Target, a two-component response regulator from Gammaproteobacteria (possibly one domain of it): MRSKLLIVEGNQDIAGILADYFEVQGAEVDFATNGELGFKLALESNFDAIILDLMLPKMDGLSVAKELRKQGCTTPILMLTALDDKQDLLNGFESGADDYLAKPFDLDVLNARISALIKRQQGRRSLRHIKIRQPRVKHG

Starting binder, a nanobody: QVQLQESGGGLVQAGGSLRLSCVASGRSISDYTMVWFRQAPGKERKFVAAIFRSITMYAESVKGRFTISRDNAKNTVHLQMNSLKPEDTAVYYCHSGYSSKKTHYWGKGTQVTVSS

The site centers on a target helix that carries acidic D13, D20 and E23 alongside hydrophobic I14, I17, Y21 and V24, with F105, D106 and L107 nearby. The nanobody covers it with its three binding loops, CDR1 to CDR3, and part of its framework. Numbering is sequential along each chain, not by an antibody scheme.

All structures and binding outcomes here are computed, not measured. Each design changes the parent, the best binder so far, which is initially the starting nanobody.

## Design 1: T33A and R53Y

The binder's T33, in CDR1, rests against the target's I17 and D20, while R53, in CDR2, forms a salt bridge with the target's D13. With T33A and R53Y together, the nanobody is predicted to bind much more loosely than the parent. It has no reliable placement on the target, and neither change can be singled out as the cause.

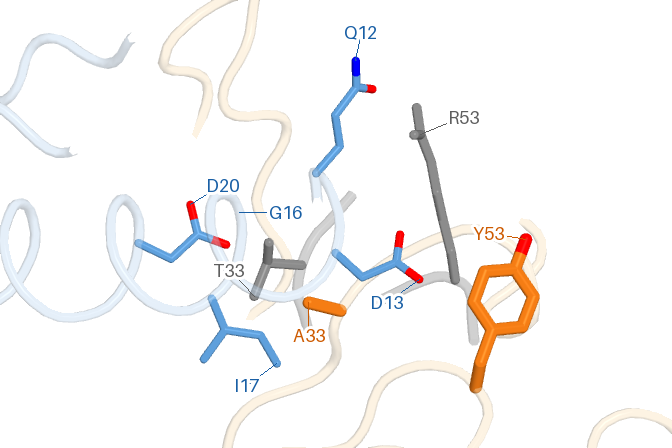
T33A and R53Y near target D13, I17 and D20, with old side chains in gray, new ones in orange and target residues in blue. Each close-up shows one of several predicted models, with close polar atoms joined by dashes; only those that persist from model to model count as bonds in the text.

## Design 2: R53Q

R53Q alone replaces the arginine paired with the target's D13 with a neutral amide. The result is likely a far poorer binder than the parent, and its docking is uncertain. Glutamine cannot form the salt bridge, but one substitution does not establish that charge is what matters here.

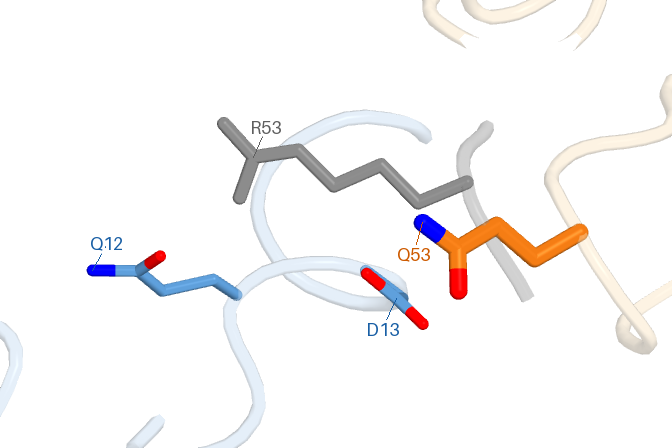
R53Q beside target Q12 and D13.

## Design 3: A50Y

A50Y enlarges a CDR2 alanine that lies against the target's I17. The change is likely very detrimental to binding. No dependable complex emerges, perhaps because a space that suits a methyl group cannot take an aromatic ring.

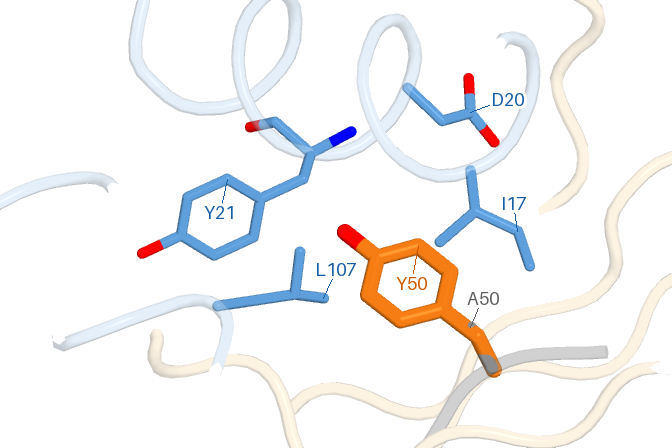
A50Y with target I17, D20, Y21 and L107.

## Design 4: H95Y

The binder's H95, in CDR3, hydrogen-bonds to the target's D20 and touches V24. With H95Y, engagement with the target likely fades sharply, and the binding mode is unresolved. Tyrosine can donate a hydrogen bond too, but its longer reach may not suit the distance to D20.

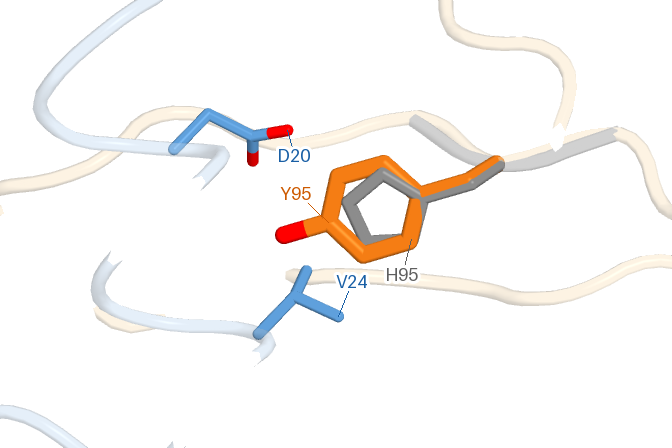
H95Y, laid onto the parent's pose, with target D20 and V24.

## Design 5: S99R

S99R puts a long, positive side chain in place of a CDR3 serine that touches the target's A19. Affinity will probably decrease, and the model cannot place the binder with confidence. The cause is unclear, but adding positive charge near an acidic helix is evidently no guarantee of a predicted gain.

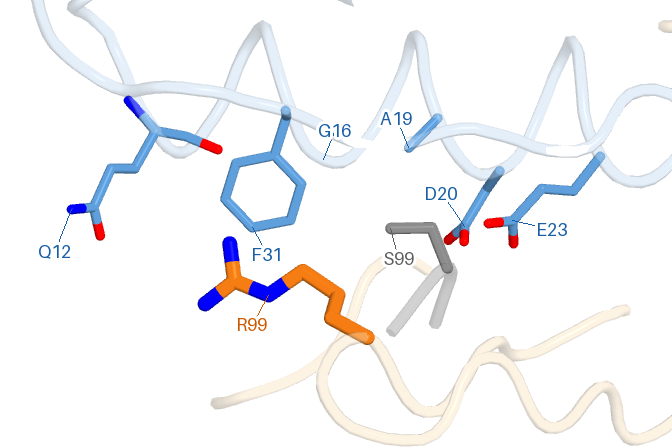
S99R near target A19, D20 and E23.

## Design 6: G97F

G97F adds a ring to a CDR3 glycine that only grazes the target's D20. Modeling suggests that the binder retains about the same affinity, so the parent stays.

F97 lies against the target's A19, D20 and E23, and the binder's K102 gains contact with target E23 and a salt bridge to target D30. Meanwhile, binder S99 and E60 lose their packing against target A19 and D106, respectively. Gains and losses may simply cancel.

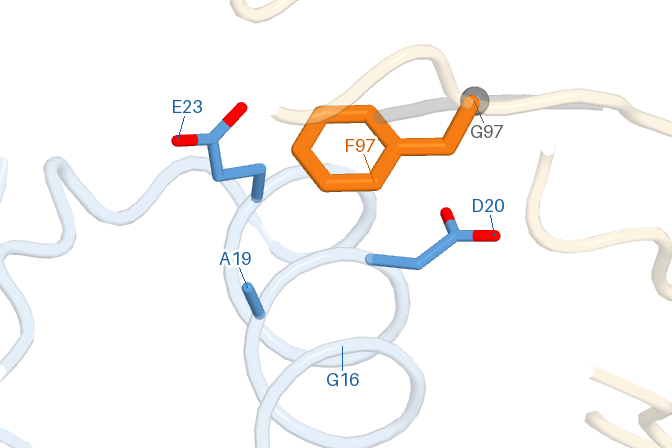
G97F with target G16, A19, D20 and E23.

## Design 7: S100V

Next comes S100V, at a CDR3 serine that just brushes the target's E23. The variant is predicted to bind as tightly as the parent and is not carried forward. Valine reaches the target's F31, but this hydrophobic contact may be too peripheral to matter.

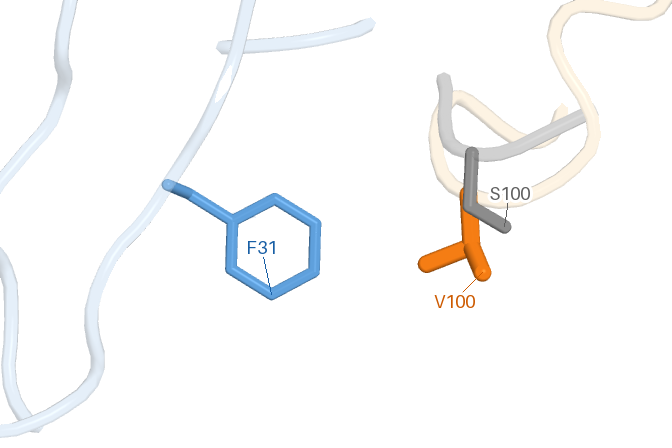
S100V beside target F31.

## Design 8: T33L and F52Y

T33L enlarges the binder residue over the target's I17 and D20, and F52Y adds a hydroxyl to the CDR2 ring lying on target D13 and I17. This is likely a poorer binder than the parent, with no well-defined position on the target. Crowding around I17 is plausible, though either change could be responsible.

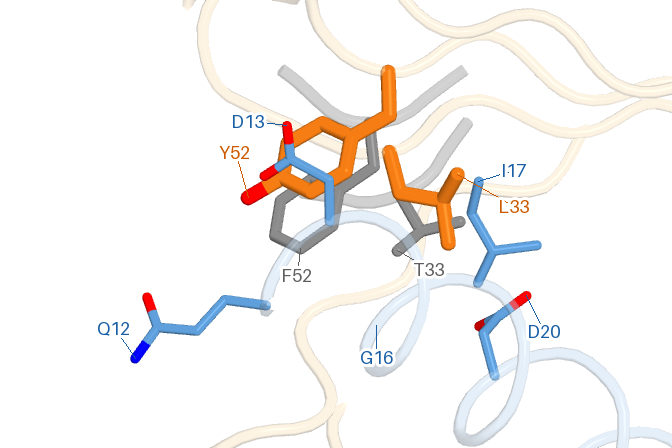
T33L and F52Y near target D13, I17 and D20.

## Design 9: H95R

H95R exchanges the histidine that meets the target's D20 and V24 for arginine. It is likely highly detrimental to binding, and the predicted complex is unreliable. Arginine could in principle pair with D20, but like tyrosine it is longer than histidine, suggesting that fit matters more than charge here.

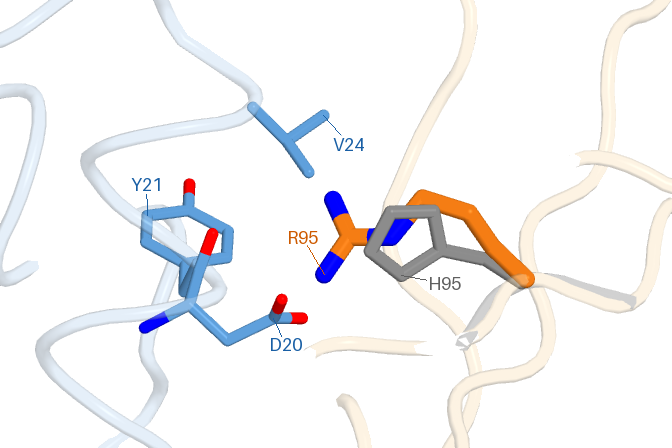
H95R, laid onto the parent's pose, with target D20, Y21 and V24.

## Design 10: R53G

R53G removes the CDR2 side chain that forms a salt bridge with the target's D13. Engagement with the target likely intensifies greatly, and this design becomes the parent.

G53 itself hardly meets D13, but the binder's neighboring S54 gains a backbone hydrogen bond to it, while binder E60 stops packing against target D106. Glycine permits backbone angles that other residues disfavor, which may let the loop settle against the helix. The salt bridge thus appears dispensable.

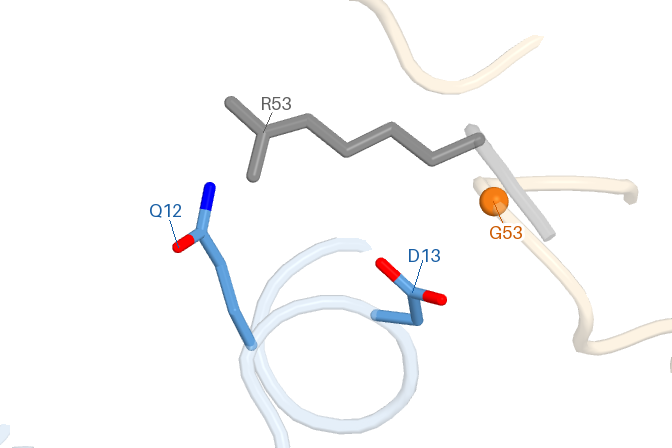
R53G beside target Q12 and D13.

## Design 11: I55E

I55E introduces an acid in CDR2, where isoleucine contacts the target's D13, I14 and I17. Affinity will probably increase, so the change joins R53G in the parent.

E55 gives up I17 but still touches D13 and I14, and it hydrogen-bonds to the target's N11. Binder S54 adds a hydrogen bond to target D13, and binder Y98 comes to rest on target G16. Glutamate probably suits this spot because its carbon stem can pack while its tip finds a polar partner.

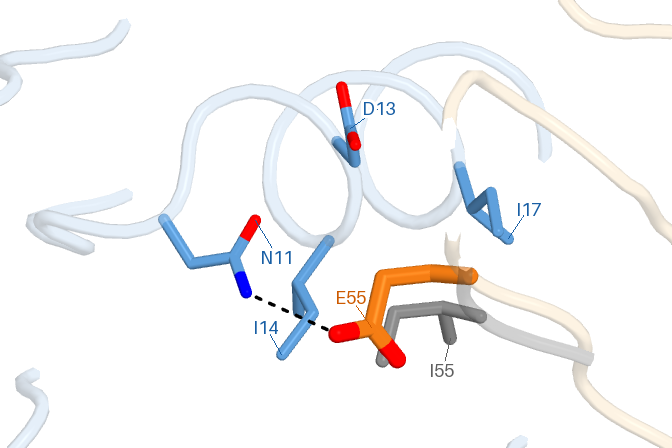
I55E with target N11, D13, I14 and I17.

## Design 12: G53A

G53A adds one methyl group to the binder glycine that skims the target's D13. Modeling suggests a large loss of affinity, with no settled docking. Since glutamine also fares badly and arginine trails glycine, the loop probably benefits from glycine's backbone freedom or its lack of a side chain.

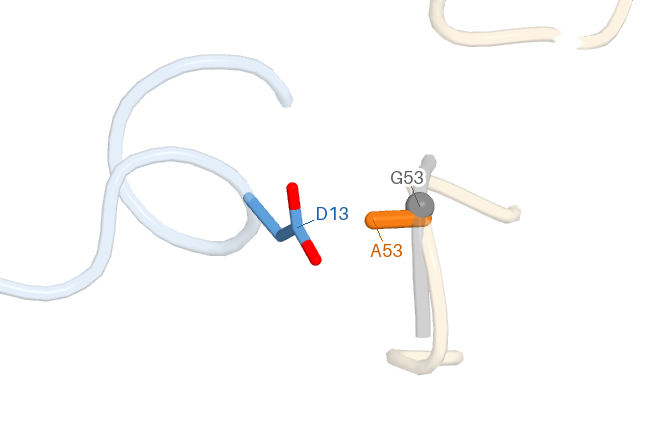
G53A, laid onto the parent's pose, beside target D13.

## Design 13: V35R

The change here is V35R, at a CDR1 valine in marginal contact with the target's D20. The variant is predicted to bind far more loosely than the parent, and its placement is uncertain. Despite the acid nearby, there may be no room for arginine between the two proteins.

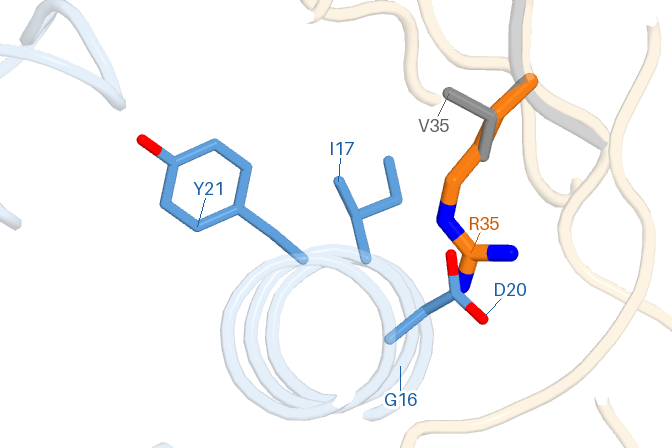
V35R, laid onto the parent's pose, with target I17, D20 and Y21.

## Design 14: F52I and H104W

The binder's F52 now covers the target's D13, G16 and I17, while H104, in CDR3, touches and hydrogen-bonds to target E23. F52I with H104W likely makes a much poorer binder than the parent. No trustworthy complex is available to inspect, and the two changes cannot be separated.

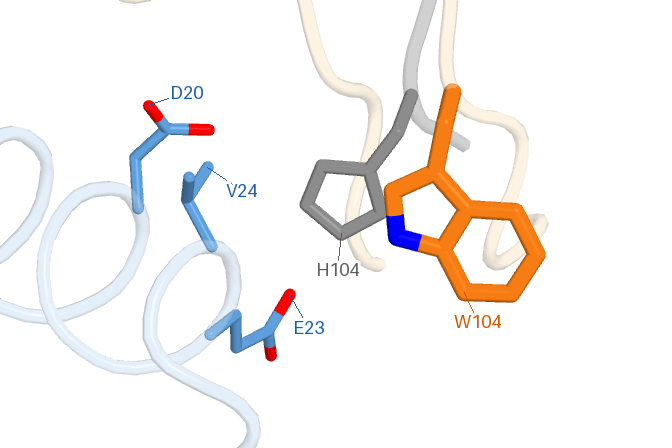
H104W, laid onto the parent's pose, with target D20, E23 and V24.

## Design 15: F52T

F52T swaps the binder's ring over target D13, G16 and I17 for a small, polar side chain. It is likely very harmful to binding, leaving the nanobody without a clear position. Threonine probably offers too little hydrophobic surface, or the wrong shape, to cover this stretch of helix.

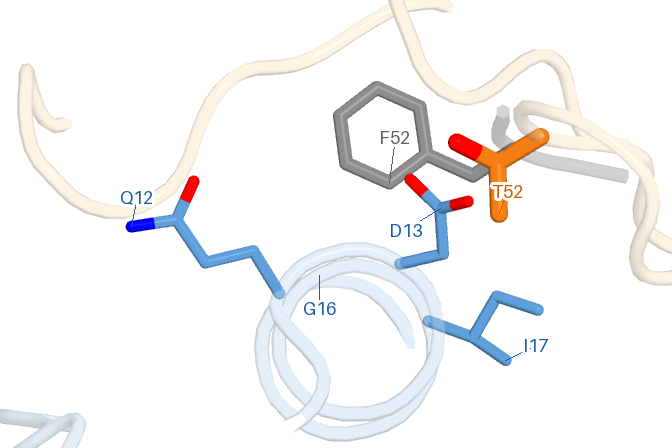
F52T with target Q12, D13, G16 and I17.

## Design 16: S99D and H104V

Both changes fall in CDR3, where S99 now has no consistent target contact and H104 hydrogen-bonds to the target's E23. With S99D and H104V, engagement likely fades severely, and the binding mode is in doubt. Valine cannot make that hydrogen bond, and aspartate may be repelled by the acidic helix. Either or both could matter.

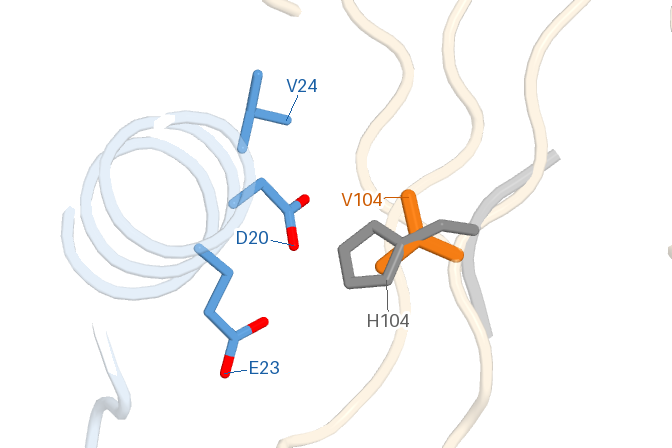
H104V with target D20, E23 and V24.

## Design 17: G97N

G97N places an amide at the CDR3 glycine that grazes the target's D20. Affinity will probably fall steeply. N97 does contact D20 and hydrogen-bond to target E23, while binder Y98 loses its hold on target G16. These contacts do not explain so large a drop, particularly as the bulkier phenylalanine is tolerated in an earlier parent.

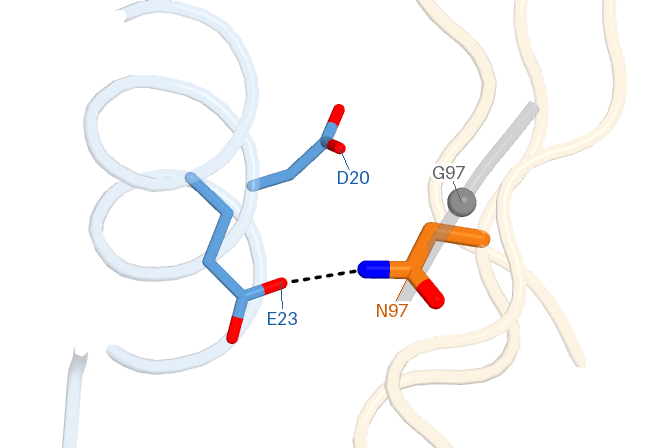
G97N with target D20 and E23.

## Design 18: F52L and Y98N

F52L replaces the binder's ring over target D13, G16 and I17, and Y98N replaces a CDR3 tyrosine lying on target G16 and F31. Modeling suggests that the binder gains affinity, and both changes are kept.

L52 preserves all of the phenylalanine's partners, suggesting that a suitably shaped aliphatic side chain is enough. N98 only brushes the target's D20, and binder S54 loses a hydrogen bond to target D13 while keeping its backbone one. The contacts do not account for the gain, and neither change can take the credit alone.

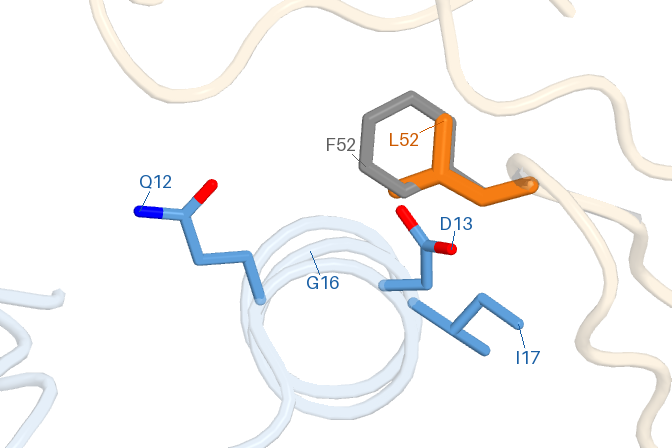
F52L with target Q12, D13, G16 and I17.

## What the target wants from a binder

The best design carries F52L, R53G, I55E and Y98N. It has a confidently modelled interface and is predicted to bind far better than the start.

Final binder: QVQLQESGGGLVQAGGSLRLSCVASGRSISDYTMVWFRQAPGKERKFVAAILGSETMYAESVKGRFTISRDNAKNTVHLQMNSLKPEDTAVYYCHSGNSSKKTHYWGKGTQVTVSS

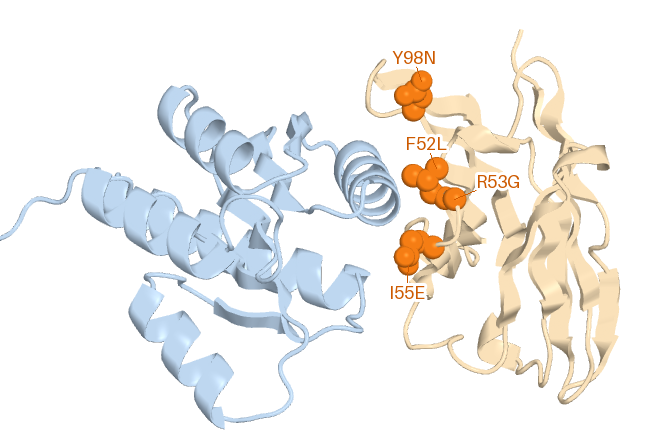
The final complex, with the target in pale blue, the binder in pale orange and side chains that differ from the start as orange spheres.

The predictions favor close-fitting, largely hydrophobic cover for the helix. The binder's T33, A50, L52 and M57 surround the target's I17. Position 50 appears to need a small side chain, and position 52 accepts leucine or phenylalanine but not threonine. In the framework, F47 meets the target's Y21 and L107, while F37 and W106 meet its V24, although these binder positions remain untested.

At the start of the helix, the predictions favor glycine at binder position 53, alongside the backbone hydrogen bond from S54 to the target's D13, and glutamate at 55 to reach target N11. Farther along, they favor well-placed hydrogen-bond donors. The binder's H95 and H104 meet the target's D20, and its S99, K102 and H104 meet target E23. Histidine is the preferred residue of those tried at 95, whereas H104 is only ever changed in pairs, so its importance is less certain.

The predictions argue against tyrosine at binder positions 50 and 95, asparagine at 97, and any of the tested replacements for G53. They also argue against adding arginine at 35, 95 or 99 merely because the target is acidic. On this surface, shape and backbone fit appear to count for more than opposite charge.